Reading a nanobody interface on an archaeal DUF3860 protein

The starting design is a 124-residue nanobody that sits with its CDR2 and CDR3 loops against a DUF3860 domain-containing protein from Archaea. All structures and binding changes described here are computed predictions rather than measurements.

Target sequence: MRGTNSRWEYRRIVALIRGRVDKSSCNTRDIITYMRKEFGHETKPYELEKALVRCERIHRVGSVDLDGEEVTVWISEWDPEFKDNVLLG

Starting nanobody: EVQLVESGGGLVKPGGSLRLSCAASGFTVSTLSMAWFRQAPGKEREFVSAIYRDGSRMYADSVKGRFTISRDNAKNSLYLQMNSLRAEDTAVYYCAATEIEHAWIRKPSRFDYWGQGTLVTVSS

Modelled complex:
């Protein structure tokens, strides 16, 4: 077991999150579930959204209603829907 | 075989309400992302609302606060509750479904399955 170098772990985690959003748009809860299920990594919503705002090519596109809560949806510039949903908006 | 059949359209006065239904067969409604689109005469089909597999719901700005999308697994149906109807809501409304798992799908070309449509007319 290794992985107590938090800077390398952080960069790897950010890269995984960005890679997931590159594949298809995700709401914040999708990303939290993905990281938990695939990597066993617990991600707090606030910290995740701070990281996503700073991510290259990742943009806030809007929100959805999930269980009565407004949840941010994130999209990659590489997503075919990006132009129609962010640049035209 | 996936099939979608809309019903509940009709003539209603401005400010009125209608509830559209979409009966699904060949799949369980909670297993696909589903949406309502509408098409007014001479216009392109436009997004109205979606409900995704995780139950998250999205609305076009023009209907937000007035329309509510929902599904009922027992009846295997999708619904659109339309309140405070306006003349600009007049259109043929279509139920659609997609196997694509996205949190932001609003383009008709991304939906694989379509119903025949039901006409909603909002007029005095």
């Amino acid at each position: 077991m290794r992985g107590t170098n938090s800077r390398w772990e952080y960069r790897r985690i950010v890269a995984l999150i960005r890679g997931r959003v590159d594949k298809s748009s995700c709401n914040t809860r999708d990303i939290i579930t993905y990281m938990r299920k695939e990597f066993g990594h617990e991600t707090k919503p606030y910290e995740l959204e701070k990281a996503l705002v700073r991510c290259e090519r990742i943009h806030r596109v809007g929100s959805v209603d999930l269980d009565g809560e407004e949840v941010t949806v994130w999209i990659s510039e590489w997503d075919p829907e990006f132009k129609d949903n962010v640049l035209l908006g | 075989e996936v099939q979608l059949v809309e019903s509940g359209g009709g003539l209603v006065k401005p400010g009125g309400s209608l509830r559209l239904s979409c009966a699904a067969s060949g799949f369980t409604v909670s297993t696909l992302s589903m949406a309502w689109f509408r098409q007014a005469p001479g216009k392109e089909r436009e997004f109205v609302s979606a409900i995704y597999r995780d139950g998250s719901r999205m609305y076009a700005d023009s209907v937000k606060g007035r329309f509510t999308i929902s599904r009922d697994n027992a009846k295997n149906s999708l619904y659109l509750q339309m309140n405070s109807l306006r003349a600009e809501d007049t259109a043929v409304y279509y139920c659609a479904a997609t196997e694509i798992e996205h949190a932001w799908i609003r383009k008709p070309s991304r939906f694989d399955y379509w119903g025949q449509g039901t006409l909603v007319t909002v007029s005095s």

Residues are numbered sequentially along each chain, not by an antibody scheme. In CDR2, Y52, S56 and M58 gather around V64 on a target strand. Binder R57 holds target D65 through a backbone hydrogen bond and a salt bridge, while binder D54 hydrogen-bonds to target N27 near the like-charged D30.

In CDR3, H102 and A103 meet the target loop from S24 to C26. Binder W104 lies across a patch including target V61, G62 and V73, and binder K107 and R110 pair with target D84 and E81, respectively. Each variant is built from and compared with the parent sequence, meaning the best design so far.

What does E101->D/H102->S do in CDR3?

Result: The variant is predicted to bind more tightly and becomes the parent sequence. Binder E101 only grazes target S24, whereas the shorter D101 makes a backbone hydrogen bond with it. Binder S102 trades histidine's contact with target S24 for a hydrogen bond to S25. Small polar side chains may suit this serine-bearing loop, though neither edit can be credited alone.

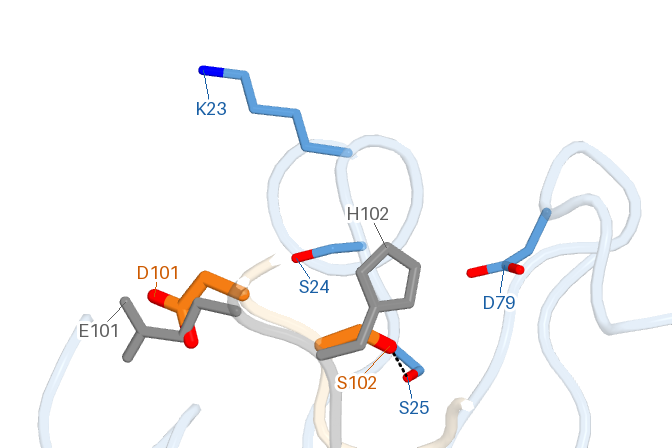
E101->D/H102->S near target S24 and S25, with old side chains in gray, new ones in orange and target residues in blue. Throughout, dashed lines are the polar contacts of just the one model drawn; the text goes by what most predictions agree on, which may be fewer bonds.

How does S56->T, which adds a methyl group, fare?

Result: It is predicted to bind more weakly. Threonine rests against target V64 and L66 just as serine does, and binder W104 even gains a hydrogen bond to target N85. The contacts do not explain the loss.

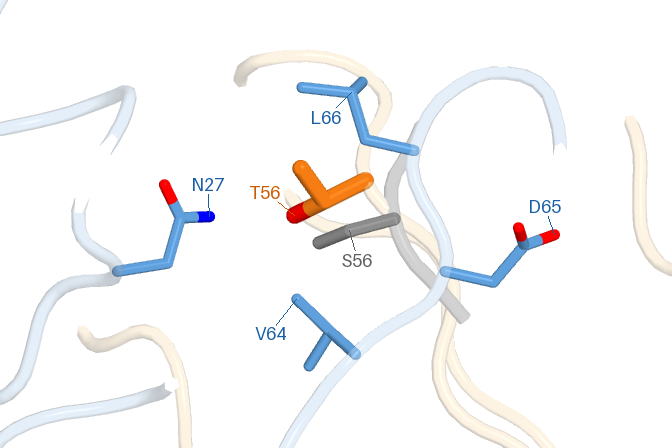
S56->T beside target V64, D65 and L66.

What happens with S102->T/K107->V?

Result: Predicted binding is far weaker, and the variant cannot be placed reliably on the target. In the parent sequence, S102 bonds to target S25 and K107 leans on target E81. Valine removes a positive charge near an acidic surface, a plausible cost, but threonine's branching could also matter.

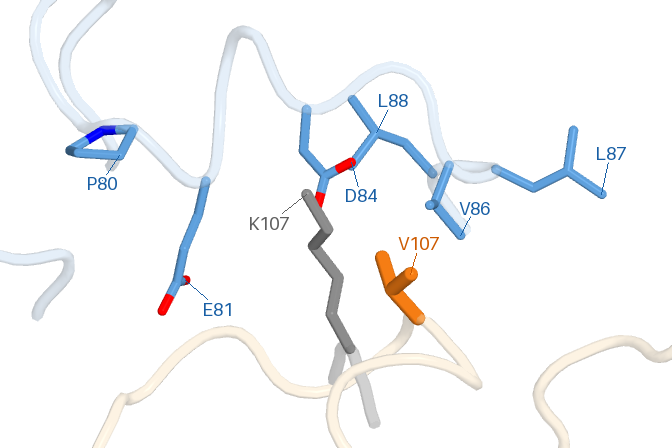
K107->V with target P80, E81 and D84.

What about the adjacent pair A103->P/W104->L?

Result: This variant is predicted to bind much more weakly, with no dependable bound arrangement. Binder A103 normally bonds backbone to backbone with target S25, while W104 covers target V61, G62 and V73. Proline constrains the backbone and lacks an amide hydrogen, and leucine offers less surface, so either could unsettle the loop.

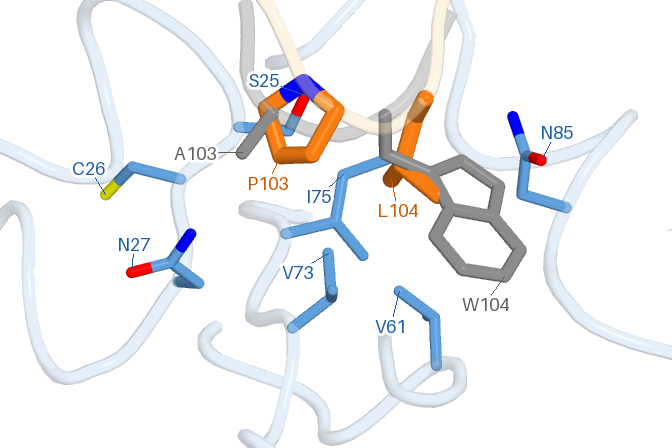
A103->P/W104->L among target S25, C26, V61 and V73.

Where does Y52->R/S102->L lead?

Result: The pair is predicted to bind more tightly, and both edits enter the parent sequence. Binder R52 exchanges tyrosine's contact with target V64 for a salt bridge to D30. Binder L102 lies against target S24 in place of serine's bond to S25. Binder D54, D101 and A103 lose hydrogen bonding too, including the link between the A103 and target S25 backbones, so the new charge pair may be outweighing those costs.

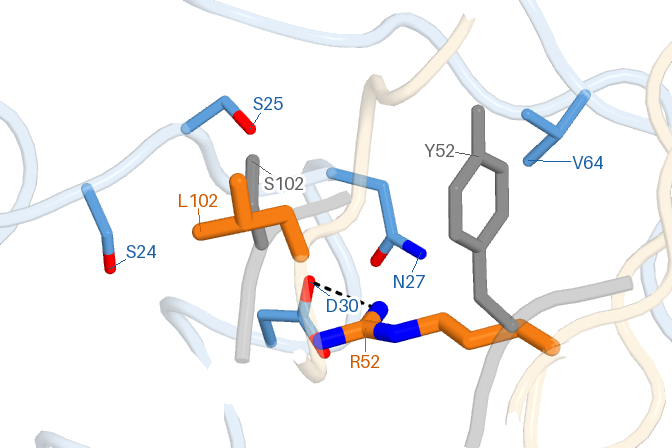
Y52->R/S102->L with target S24, S25, D30 and V64.

How does L102->H/W104->I compare?

Result: Binding is predicted to be far weaker. Histidine keeps leucine's contact with target S24. Isoleucine still reaches target V61 and V73, but gives up tryptophan's contact with G62 and its hydrogen bond to N85. Losing the broad indole ring is the likelier cause, even though binder R106 picks up a bond to target N85.

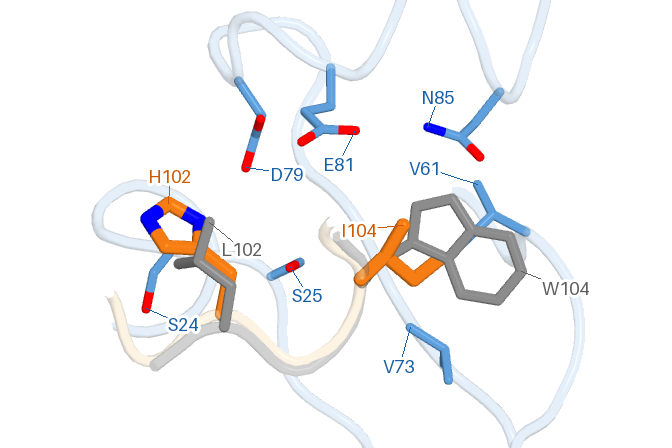
L102->H/W104->I near target S24, V61, V73 and N85.

What follows from R52->M/S56->P in CDR2?

Result: The nanobody is predicted to bind more weakly. Neutral methionine loses the salt bridge to target D30 and finds no lasting partner. Proline keeps serine's contacts with target V64 and L66, but binder M58 comes away from V64. Both the lost charge and a stiffer loop may contribute.

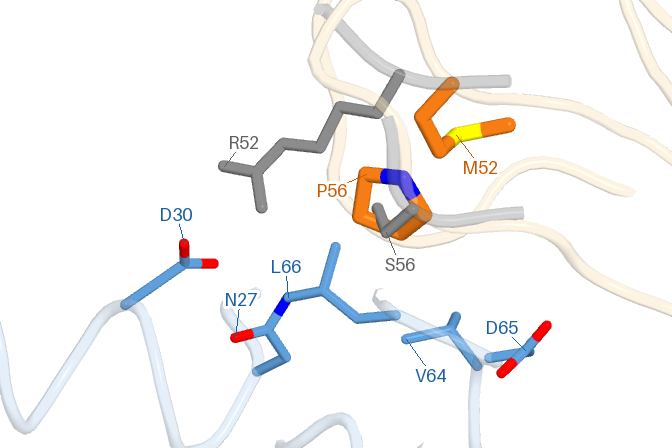
R52->M/S56->P beside target D30, V64 and L66.

What does S56->M/R110->Y do across the two loops?

Result: It is predicted to bind much more weakly, and its placement is too uncertain to read contacts from. Tyrosine cannot reproduce the salt bridge from binder R110 to target E81, and methionine may crowd serine's spot beside target V64 and L66.

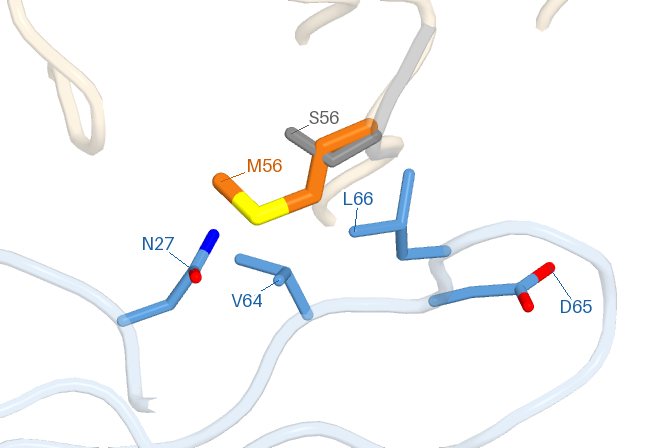
S56->M laid onto the parent sequence's pose, near target V64, D65 and L66.

And if the combination is W104->L/R110->Y?

Result: Weaker binding is predicted. Binder L104 retains target V61 but no longer reaches G62 or V73, and cannot make the indole's hydrogen bond to N85. Binder Y110 touches target E81 without pairing charges. A new salt bridge from binder K107 to that glutamate may soften the loss.

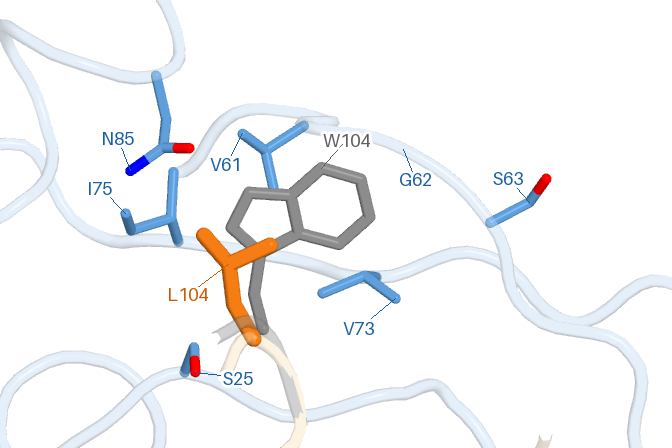
W104->L among target V61, G62, V73 and N85.

What is the effect of D54->P/R106->K?

Result: The variant is predicted to bind far more weakly. Proline removes the like charge near target D30 but makes no consistent contact, while lysine, like arginine, only brushes target E81 and N85. These contacts leave the drop unexplained, although proline might distort CDR2.

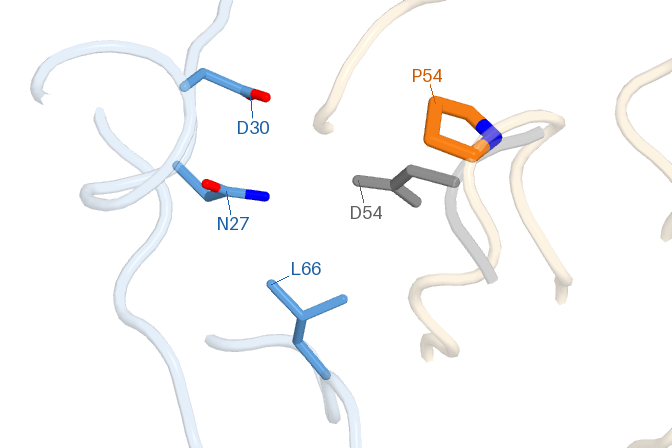
D54->P with target N27, D30 and L66.

What happens when L102->S puts serine back?

Result: This design is predicted to bind much more tightly and becomes the parent sequence. Leucine lies against target S24, whereas serine only skims S24 and S25, so the benefit appears to come through its neighbors. Binder A103 regains its bond to the target S25 backbone and reaches V73, and binder W104 adds contact with target E81. This design differs from the first variant only by Y52->R, which supports that edit as well.

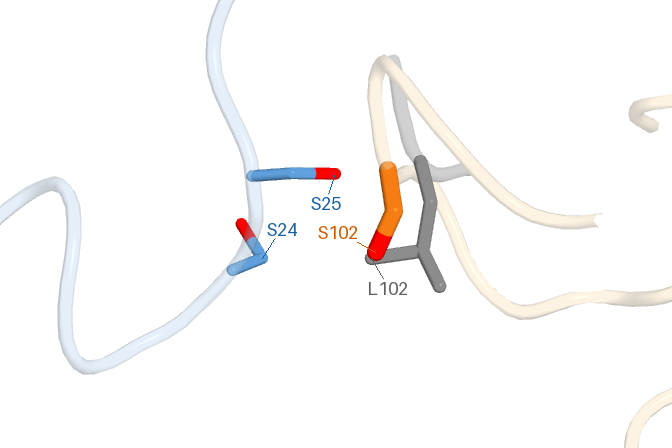
L102->S beside target S24 and S25.

How does R106->K behave alone?

Result: Predicted binding is about the same, and the parent sequence keeps arginine. Either residue makes a backbone hydrogen bond with target E81. This tolerance points to D54->P as the likelier problem in the earlier pair, though the background was different.

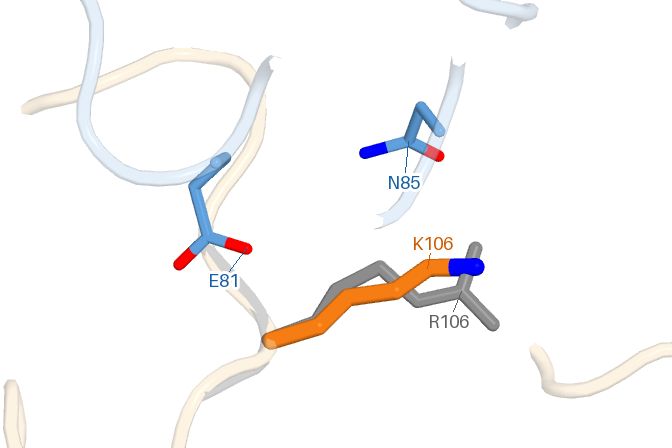
R106->K near target E81 and N85.

What comes of S56->R/S102->P?

Result: Much weaker binding is predicted, with no trustworthy model of the complex. Arginine puts a long, charged side chain where serine meets the hydrophobic target V64 and L66. Proline may bend CDR3 away from target S24 and S25. The two effects cannot be separated.

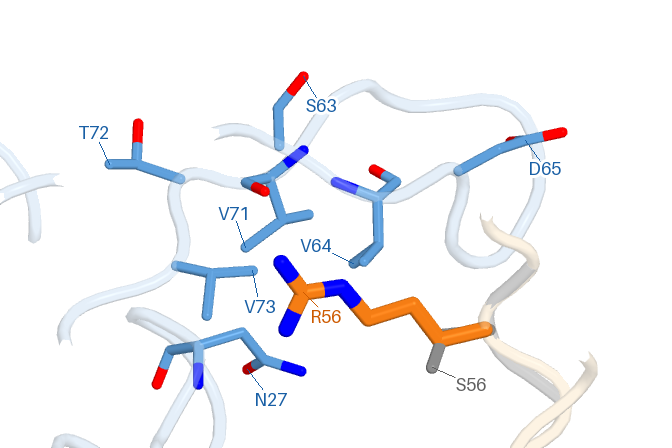
S56->R laid onto the parent sequence's pose, near target S63, V64 and D65.

How does S102->L/K107->N turn out?

Result: It is predicted to bind far more weakly. Leucine returns to target S24, and the contacts that binder A103 and W104 gained with serine disappear. Asparagine also loses lysine's hydrogen bonds with target P80 and E81. Undoing L102->S could account for a large drop by itself, so the cost of K107->N is uncertain.

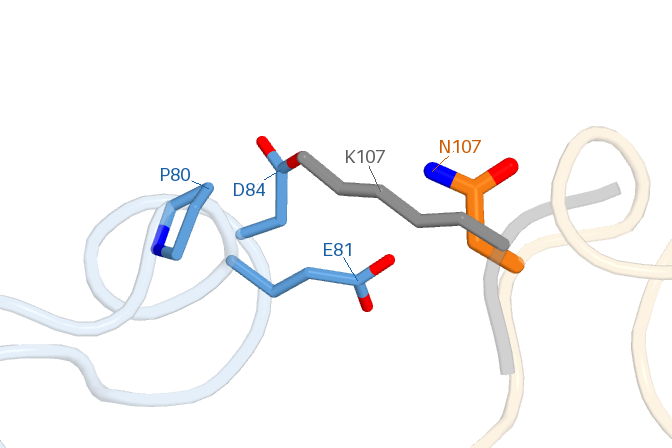
K107->N with target P80, E81 and D84.

What about R57->K/R110->K, which keeps both positive charges?

Result: The variant is predicted to bind more weakly. Binder K57 keeps the backbone bond to target D65 but loses the salt bridge. Binder R110 bridges target D79 and E81, whereas K110 makes only glancing contact with P80 and E81. Arginine's longer reach and flat, forked tip probably matter at one or both sites.

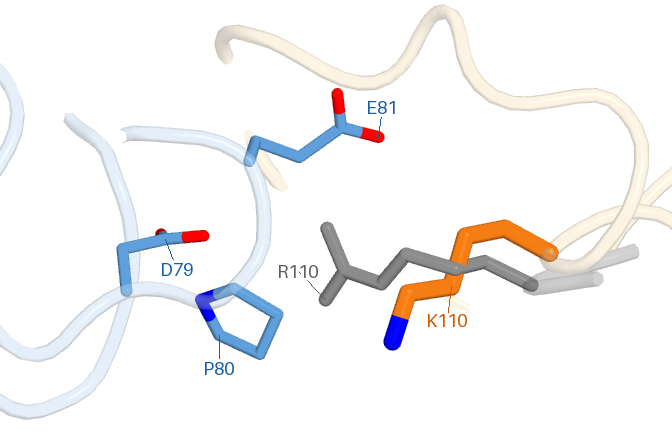
R110->K beside target D79, P80 and E81.

What does the same exchange do as R52->K?

Result: It is predicted to bind more weakly. Arginine's salt bridge with target D30 fades to a marginal contact, and binder A103 loses touch with target V73. This isolated edit suggests that a positive charge at binder position 52 also needs arginine's geometry.

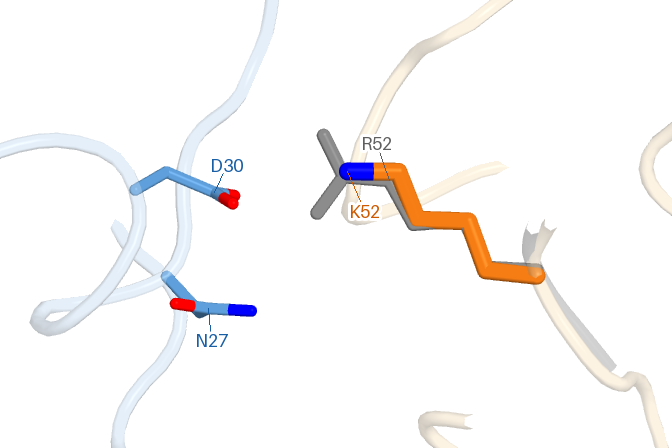
R52->K near target N27 and D30.

The best design overall is the L102->S variant, which carries Y52->R/E101->D/H102->S relative to the start. It is predicted to bind far more tightly than the starting design, and its interface is modelled with confidence.

Final nanobody: EVQLVESGGGLVKPGGSLRLSCAASGFTVSTLSMAWFRQAPGKEREFVSAIRRDGSRMYADSVKGRFTISRDNAKNSLYLQMNSLRAEDTAVYYCAATEIDSAWIRKPSRFDYWGQGTLVTVSS

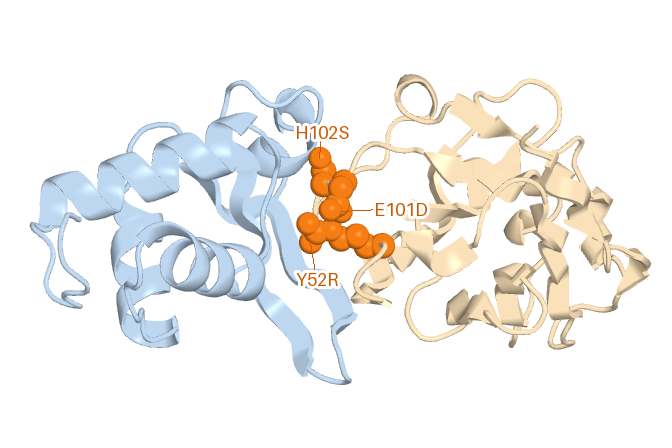
The whole final complex, with the target in pale blue, the binder in pale orange and side chains that differ from the start as orange spheres.

Against this target, the predictions favor a broad aromatic side chain supported by arginines that reach acidic residues. Binder W104 covers target V61, G62 and V73 and bonds to N85. Every variant replacing it fares worse, although each carries a second edit. Binder R52 pairs with target D30, R57 with target D65, and R110 with target D79 and E81. The evidence for arginine is cleanest at position 52.

Elsewhere on the binder, the predictions favor small residues where the loops approach the target: S56 beside target V64 and L66, and S102 next to A103, whose backbone bonds to target S25. Binder D101 and K107 are reasonable to keep, though neither is tested alone, and position 106 accepts arginine or lysine. The predictions argue against enlarging position 56, leucine at 102, aliphatic replacements for W104, and lysine in place of the salt-bridging arginines. They also counsel caution with proline in either loop, since every paired edit that introduces one is predicted to bind more weakly.